Biochemist: The target is an HTH iclR-type domain-containing protein from Sphingomonas.

Target sequence: MLPKELFAEPGWDLLLELFVADSNGHRLTARDVSDRANIPPTVLSRWLIHLTEIGFIVGDGDGNLDDLLTLSGKALDSIESVMSKANDLREAVS

Starting antibody Fv: VH: EVQLQQSGADLVKPGASVKLSCTASGFTFSHYIMHWVKQRPEQGLEWIGRIVPAVGTAKYDPKFQGKATITTDTSSNTAYLQLSSLTSEDTAVYYCASDIHEENELSIYWGQGTSVTVSS VL: DIQMTQSPASLSASVGETVTITCRASGNIDDLLAWYQQKQGKSPQLLVYSASNLADGVPSRFSGSGSGTQYSLKINSLQPEDFGSYYCQHDGINGITFGGGTKLEIK

Modelled complex:
Amino acid sequence: MLPKELFAEPGWDLLLELFVADSNGHRLTARDVSDRANIPPTVLSRWLIHLTEIGFIVGDGDGNLDDLLTLSGKALDSIESVMSKANDLREAVS
Amino acid sequence: EVQLQQSGADLVKPGASVKLSCTASGFTFSHYIMHWVKQRPEQGLEWIGRIVPAVGTAKYDPKFQGKATITTDTSSNTAYLQLSSLTSEDTAVYYCASDIHEENELSIYWGQGTSVTVSS
Amino acid sequence: DIQMTQSPASLSASVGETVTITCRASGNIDDLLAWYQQKQGKSPQLLVYSASNLADGVPSRFSGSGSGTQYSLKINSLQPEDFGSYYCQHDGINGITFGGGTKLEIK
Repeated sequence: MLPKELFAEPGWDLLLELFVADSNGHRLTARDVSDRANIPPTVLSRWLIHLTEIGFIVGDGDGNLDDLLTLSGKALDSIESVMSKANDLREAVS
Repeated sequence: EVQLQQSGADLVKPGASVKLSCTASGFTFSHYIMHWVKQRPEQGLEWIGRIVPAVGTAKYDPKFQGKATITTDTSSNTAYLQLSSLTSEDTAVYYCASDIHEENELSIYWGQGTSVTVSS
Repeated sequence: DIQMTQSPASLSASVGETVTITCRASGNIDDLLAWYQQKQGKSPQLLVYSASNLADGVPSRFSGSGSGTQYSLKINSLQPEDFGSYYCQHDGINGITFGGGTKLEIK
């Protein structure tokens, strides 16, 4: 289950960017995310601290913006569960 | 209105411990990062550490490992700083500060500071 | 283990002048740099974050610039309310480091 604070922007947008990239076989740096989503480096840094503390991000390197960001298995499972439940609700309504 | 209200001034003896509090209002406490900062009169600002209240795990500057303990009580929106084995070097003003980071903007709110005086 | 070297340590200037305060980091900090103003007896106030983003409510006469290891805070057309202390801050994922500060005194 995703913590409630992660559904606020840009936290959710960050997770979705990484999830989509991972689904396409790509990894993004924090700088890539900052540039693509127009998130100031400091704001992004705060979200990365949150995501790392909850075990959603596994970082390579020395903690700078050029490090590649990797979603953990925990994060992938949680995002997929949310996406699957959203699809189930939509199909039940239709 | 966002506010961080800190506990009142303390006069303590060497070797004792003190626990300072910082109570937040006007925002979702667990959404943000809480920092503690020390300022001695003739020295600048020193970062002590931070905590993410949702997780409850603190990170410290190596200089404050073993000296400082940061905790939170999310039900009361309060962060705490405990200082142990006090010496004259611990005489300072201690600030709490909270990062509020929404919509690609950063706001930082500071408490008013708590003066701690360690005196024999 | 990033160290921040802030200069000058003190500065005197007249109202209407333009002043610049600098910070040098011991390694690349990727624009994870903030500037704070602190008036005597008051809490610090954020001026700039991410090297060049002006915090809400900060007058446009303040501006931040730089990249990599070199950063500057510029105050155009100095006003009487601008005197006080200024601090740069590396705001890294692994920890935070403040510069030594600059006291800005009005002539």

Structural biologist: Every structure and outcome here reflects how a prediction model sees the interface, and none is a laboratory measurement.

Biochemist: I'll number each chain sequentially, marking antibody residues H: or L: and leaving target residues bare. What do L:L32G and L:G92V do?

Structural biologist: Computed binding goes down. Originally L:L32 rests against P41, while L:G92 grazes S45. The variant cannot be placed reliably, so a cavity at one site or crowding at the other is only a guess.

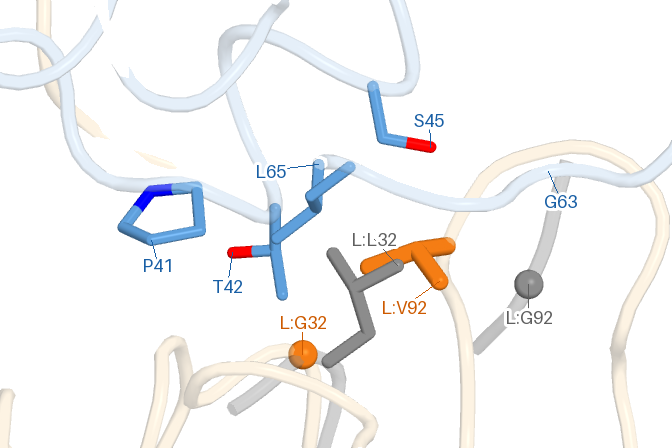
L:L32G and L:G92V near P41 and S45, with old side chains gray, new ones orange and target residues blue. Dashes in these pictures mark polar contacts in a single prediction; only those that persist from model to model count as bonds in the text.

Biochemist: What about H:S30G with L:D30E?

Structural biologist: That is predicted to be neutral, so the starting design stays. Either residue at H:30 only brushes E5 and H50. L:E30 gives up the aspartate's salt bridge to R31 but adds contact with N64 and a hydrogen bond to the D66 backbone. Both acids sit near the negatively charged D66.

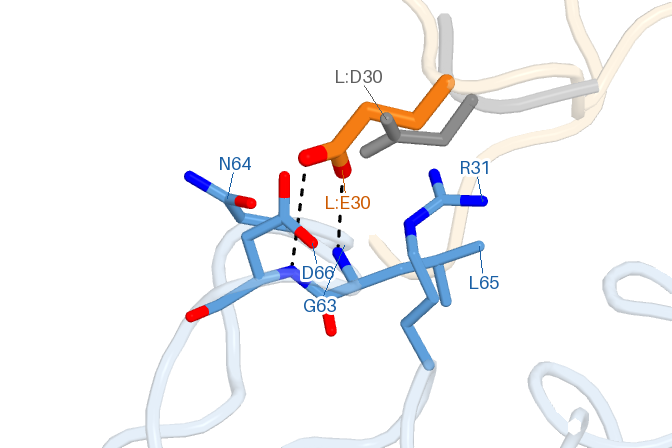
L:D30E beside R31, N64, L65 and D66.

Biochemist: And L:D30A with L:L32Y?

Structural biologist: Predicted affinity decreases sharply. Alanine cannot keep the R31 salt bridge, and tyrosine may be too bulky where leucine meets P41, though there is no dependable structure to check.

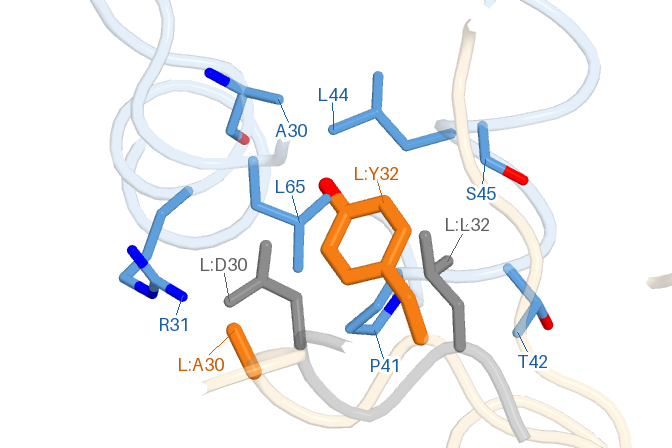
L:D30A and L:L32Y near R31, P41 and L65.

Biochemist: How do H:Y32T, L:S50R and L:I93F fare?

Structural biologist: They are disfavored by the calculation. Beforehand, H:Y32 skims H50, L:S50 hydrogen-bonds to T42, and L:I93 lies against S45 and L48. The larger light-chain residues may not fit, but their placement is uncertain.

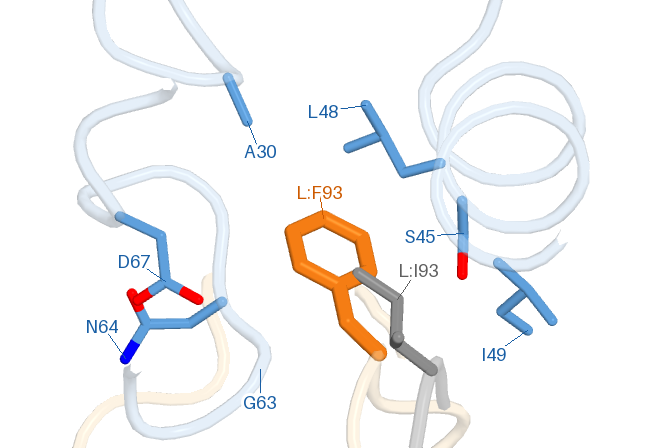
L:I93F near S45, L48 and I49.

Biochemist: What happens with H:V55T and L:D30Y?

Structural biologist: Computed binding goes up, making this the running best. L:Y30 loses the R31 salt bridge but lies along N64, L65 and D66, hydrogen-bonding to D66. Replacing charge repulsion with a hydrogen bond plausibly helps. Meanwhile H:T55 keeps E53 and loses I54, and H:T57 gains a hydrogen bond to E53, so either mutation could contribute.

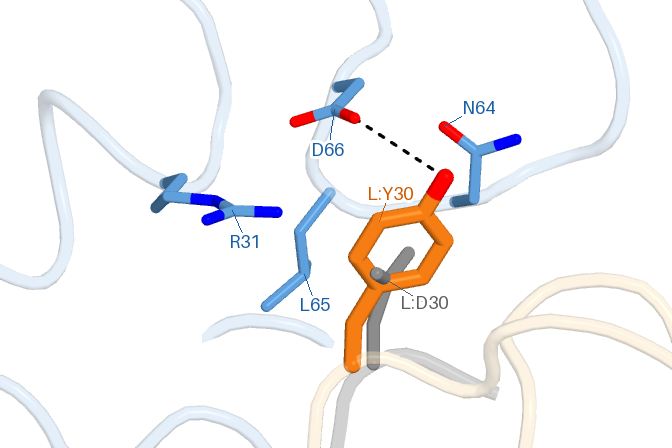
L:D30Y with R31, N64, L65 and D66.

Biochemist: On that background, what about H:T55P and H:N104T?

Structural biologist: The pair is predicted to be deleterious. Proline still touches E53. In CDR-H3, threonine keeps I39 but loses the asparagine's contact with P40 and its hydrogen bond to the N38 backbone, perhaps because it is shorter.

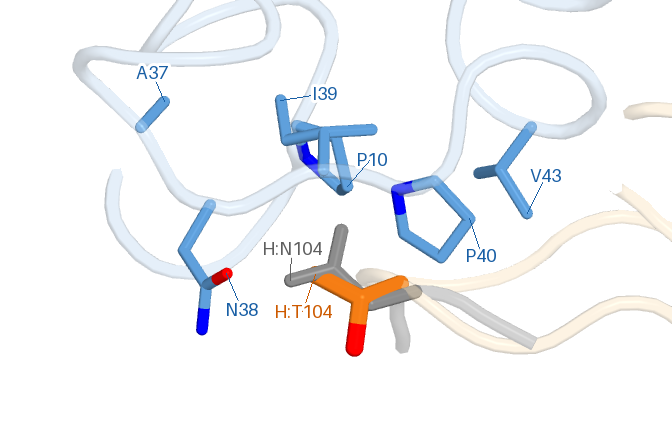
H:N104T beside N38, I39 and P40.

Biochemist: And H:H101Y with H:N104Y?

Structural biologist: Predicted affinity increases greatly, and both mutations join the running best. H:Y101 stays against R46 and W47, though the histidine's hydrogen bond to H50 is absent here. H:Y104 spreads over P10, N38, I39 and P40, exchanging the N38 hydrogen bond for one to D13. A broad ring with a polar tip seems suited to this patch, but its effect isn't isolated.

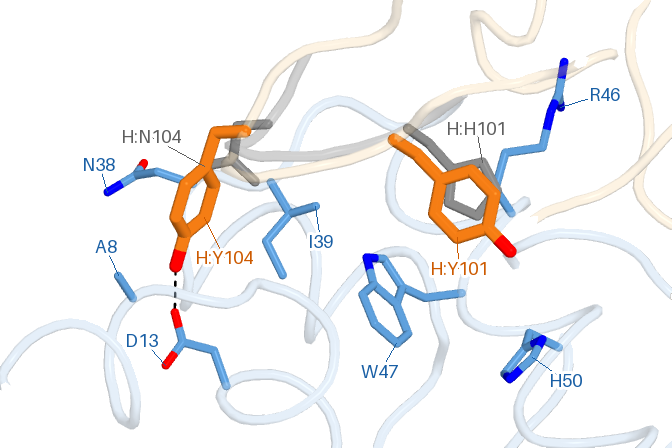
H:H101Y and H:N104Y among D13, I39, R46 and W47.

Biochemist: What do H:R50L and L:L32Y do?

Structural biologist: Computed binding goes down steeply. In the running best, H:R50 leans on I49, and L:L32 nestles among P41, T42 and L65. Either mutation might spoil that packing; no trustworthy arrangement emerges to show which.

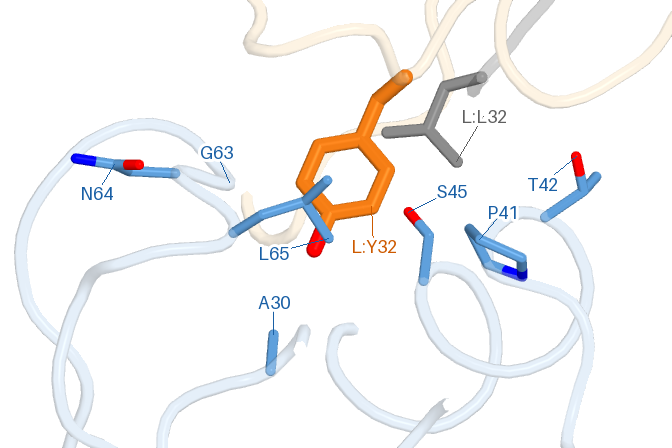
L:L32Y near P41, T42 and L65.

Biochemist: How about H:Y104G with H:E105T?

Structural biologist: The calculation strongly disfavors it. H:E105 only grazes V43, whereas glycine at H:104 removes the ring and its bond to D13. That loss is the likelier cause, although the variant's position is unresolved.

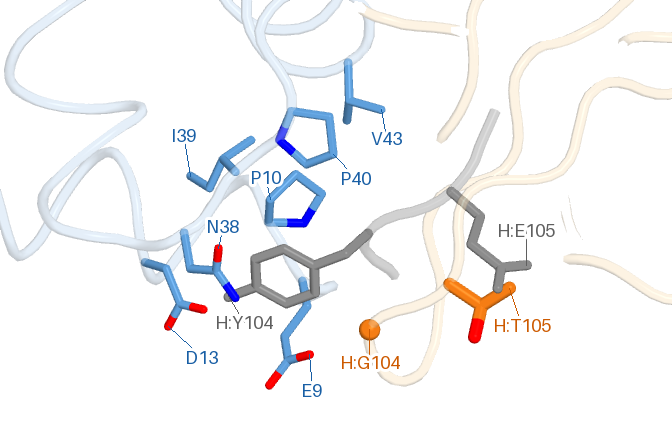
H:Y104G and H:E105T near P10, D13, I39 and V43.

Biochemist: And H:E102S with H:Y104F?

Structural biologist: Predicted affinity decreases by a large margin. H:102 is peripheral before and after. Phenylalanine lacks the hydroxyl for bonding to D13 and retains only the I39 contact, which suggests the hydroxyl helps seat the whole ring. L:D91 also loses its packing against R46.

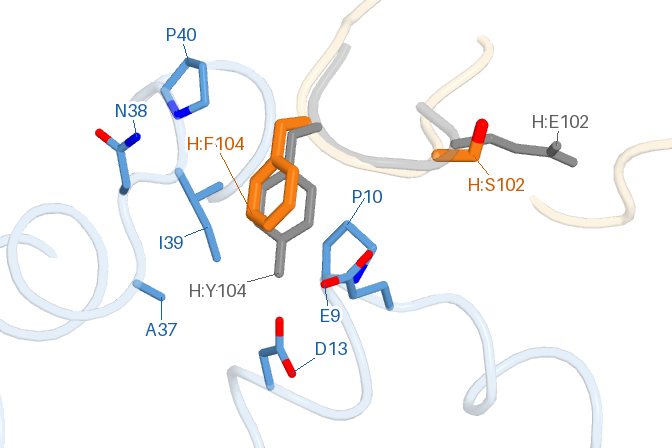
H:E102S and H:Y104F near E9, P10, D13 and I39.

Biochemist: What comes of H:Y104A, H:E105M and L:L32Y?

Structural biologist: They are predicted to be highly deleterious. Alanine cannot span P10, I39 and D13, and the leucine beside P41 is replaced too. With no reliable complex, I can't separate those effects from the methionine's.

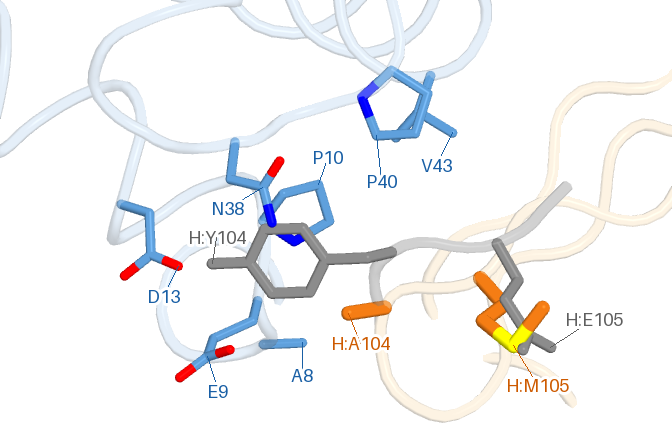
H:Y104A and H:E105M near P10, D13 and V43.

Biochemist: What about H:R50S and H:E103L?

Structural biologist: Computed binding goes down a long way. Serine probably cannot reach I49 as arginine does, while H:E103 has only glancing contacts with A8, E9, P10 and V43. The variant has no well-defined placement, and those modest contacts don't explain so large a drop.

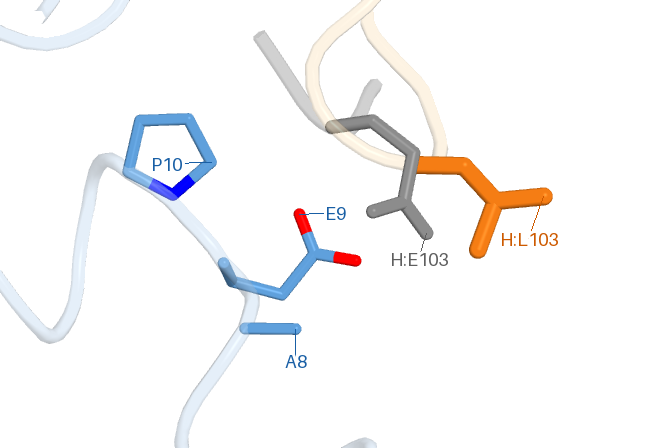
H:E103L near A8, E9 and P10, with the variant overlaid on the earlier design's pose.

Biochemist: How do H:Y32L, H:T57S and L:Y49M fare?

Structural biologist: This variant is favored by the calculation and becomes the running best. L:M49 touches T42 where the tyrosine touched P40, H:S57 loses the hydrogen bond to E53, and H:32 has no consistent contact either way. Elsewhere, H:L106 gains R46, L:I93 gains I49 and L:Y30 hydrogen-bonds to N64, while L:S50 loses contacts with P41 and T42. The benefit may come from this wider resettling.

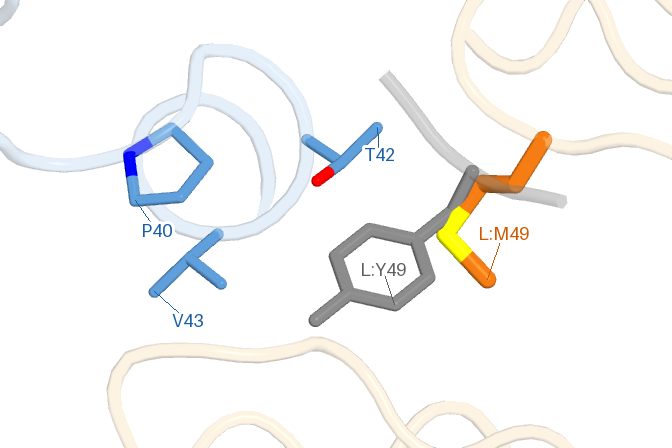
L:Y49M beside P40, T42 and V43.

Biochemist: From there, what do H:R50G, H:T55P and L:Y30I do?

Structural biologist: Predicted affinity decreases drastically. Glycine removes the side chain meeting I49, and isoleucine has no hydroxyl to offer N64 or D66. Proline might also constrain the loop by E53. These are inferences, since the new interface is uncertain.

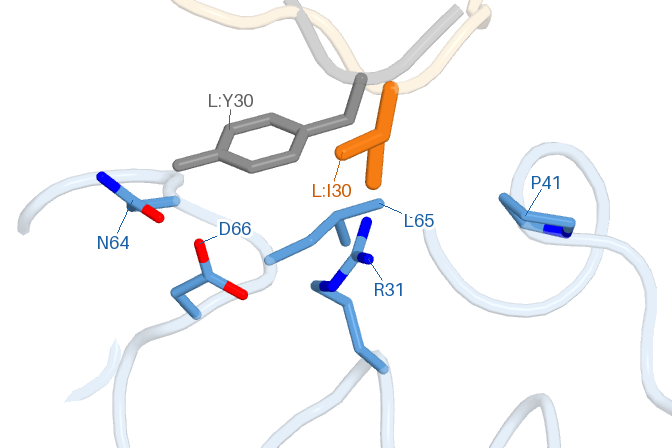
L:Y30I near R31, N64 and D66, with the variant overlaid on the earlier design's pose.

Biochemist: And H:E102Q, H:L106I and L:G92V?

Structural biologist: They are heavily disfavored by the calculation. H:Q102 makes no lasting contact, but H:I106 adds V43, L:V92 reaches G63, and H:R50 gains a salt bridge to E53. Against that, H:Y101 loses a backbone hydrogen bond with W47, and L:Y30 loses N64. Those losses may outweigh the new contacts.

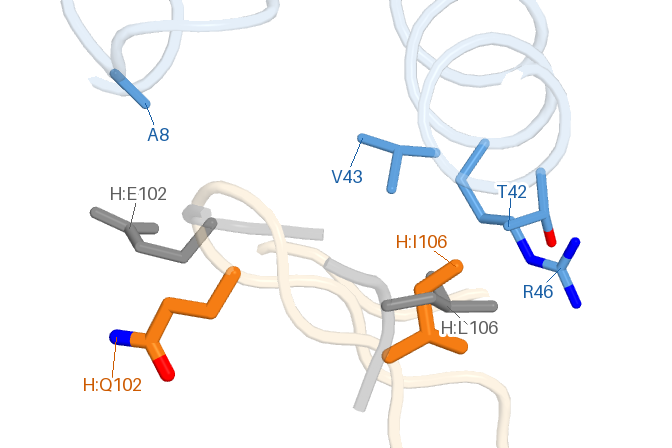
H:L106I and H:E102Q near A8, T42, V43 and R46.

Biochemist: What happens with H:E105G and H:L106A?

Structural biologist: Computed binding goes down markedly. H:105 remains marginal, while alanine gives up the leucine's packing against T42 and R46. The bonds from H:Y101 to W47 and L:Y30 to N64 disappear again, and new hydrogen bonds to E9 and T42 apparently don't compensate.

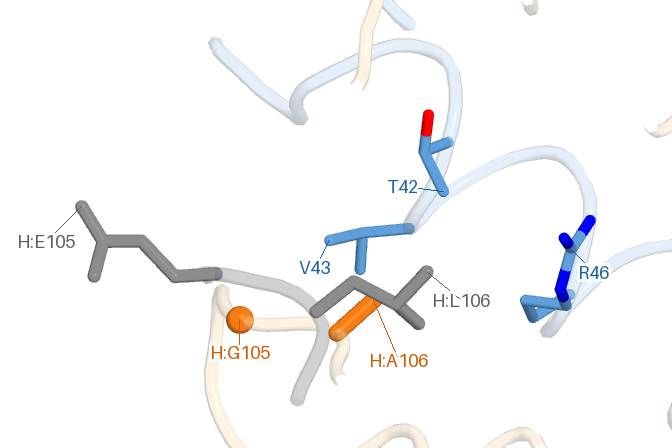
H:E105G and H:L106A beside T42, V43 and R46.

Biochemist: Which design is best overall?

Structural biologist: The one carrying H:Y32L, H:V55T, H:T57S, H:H101Y, H:N104Y, L:D30Y and L:Y49M. Its predicted binding is far better than the starting design's, with moderate confidence in the interface.

Its sequence: VH: EVQLQQSGADLVKPGASVKLSCTASGFTFSHLIMHWVKQRPEQGLEWIGRIVPATGSAKYDPKFQGKATITTDTSSNTAYLQLSSLTSEDTAVYYCASDIYEEYELSIYWGQGTSVTVSS VL: DIQMTQSPASLSASVGETVTITCRASGNIYDLLAWYQQKQGKSPQLLVMSASNLADGVPSRFSGSGSGTQYSLKINSLQPEDFGSYYCQHDGINGITFGGGTKLEIK

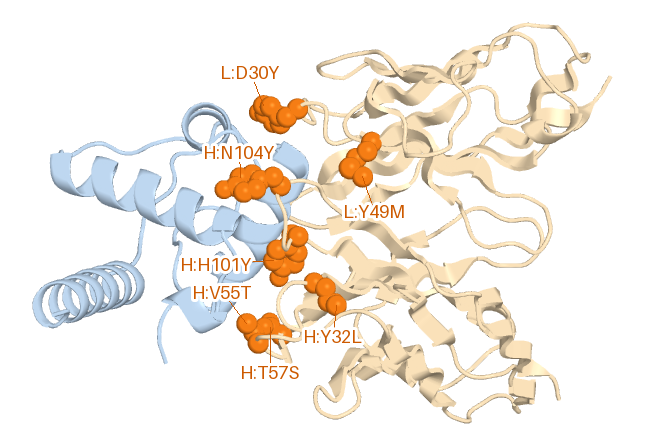
The final complex, with the target pale blue, the binder pale orange and side chains that differ from the start as orange spheres.

Biochemist: So what does this target want from a binder?

Structural biologist: The predictions favor tyrosines that both pack and hydrogen-bond: H:Y104 at P10, I39 and D13; H:Y101 at R46, W47 and H50; and L:Y30 along N64 to D66. They favor aliphatic side chains around P41 and T42, supplied by L:L32, L:M49 and H:L106, and near I49, supplied by H:I33 and L:I93. H:D99 and L:D91 form salt bridges with R46, though no variant tests them.

They disfavor variants that replace H:R50, L:L32 or H:L106, put valine at L:92 or proline at H:55, or strip the hydroxyl or ring from H:Y104. Every variant combines mutations, so each preference for a single position remains an inference.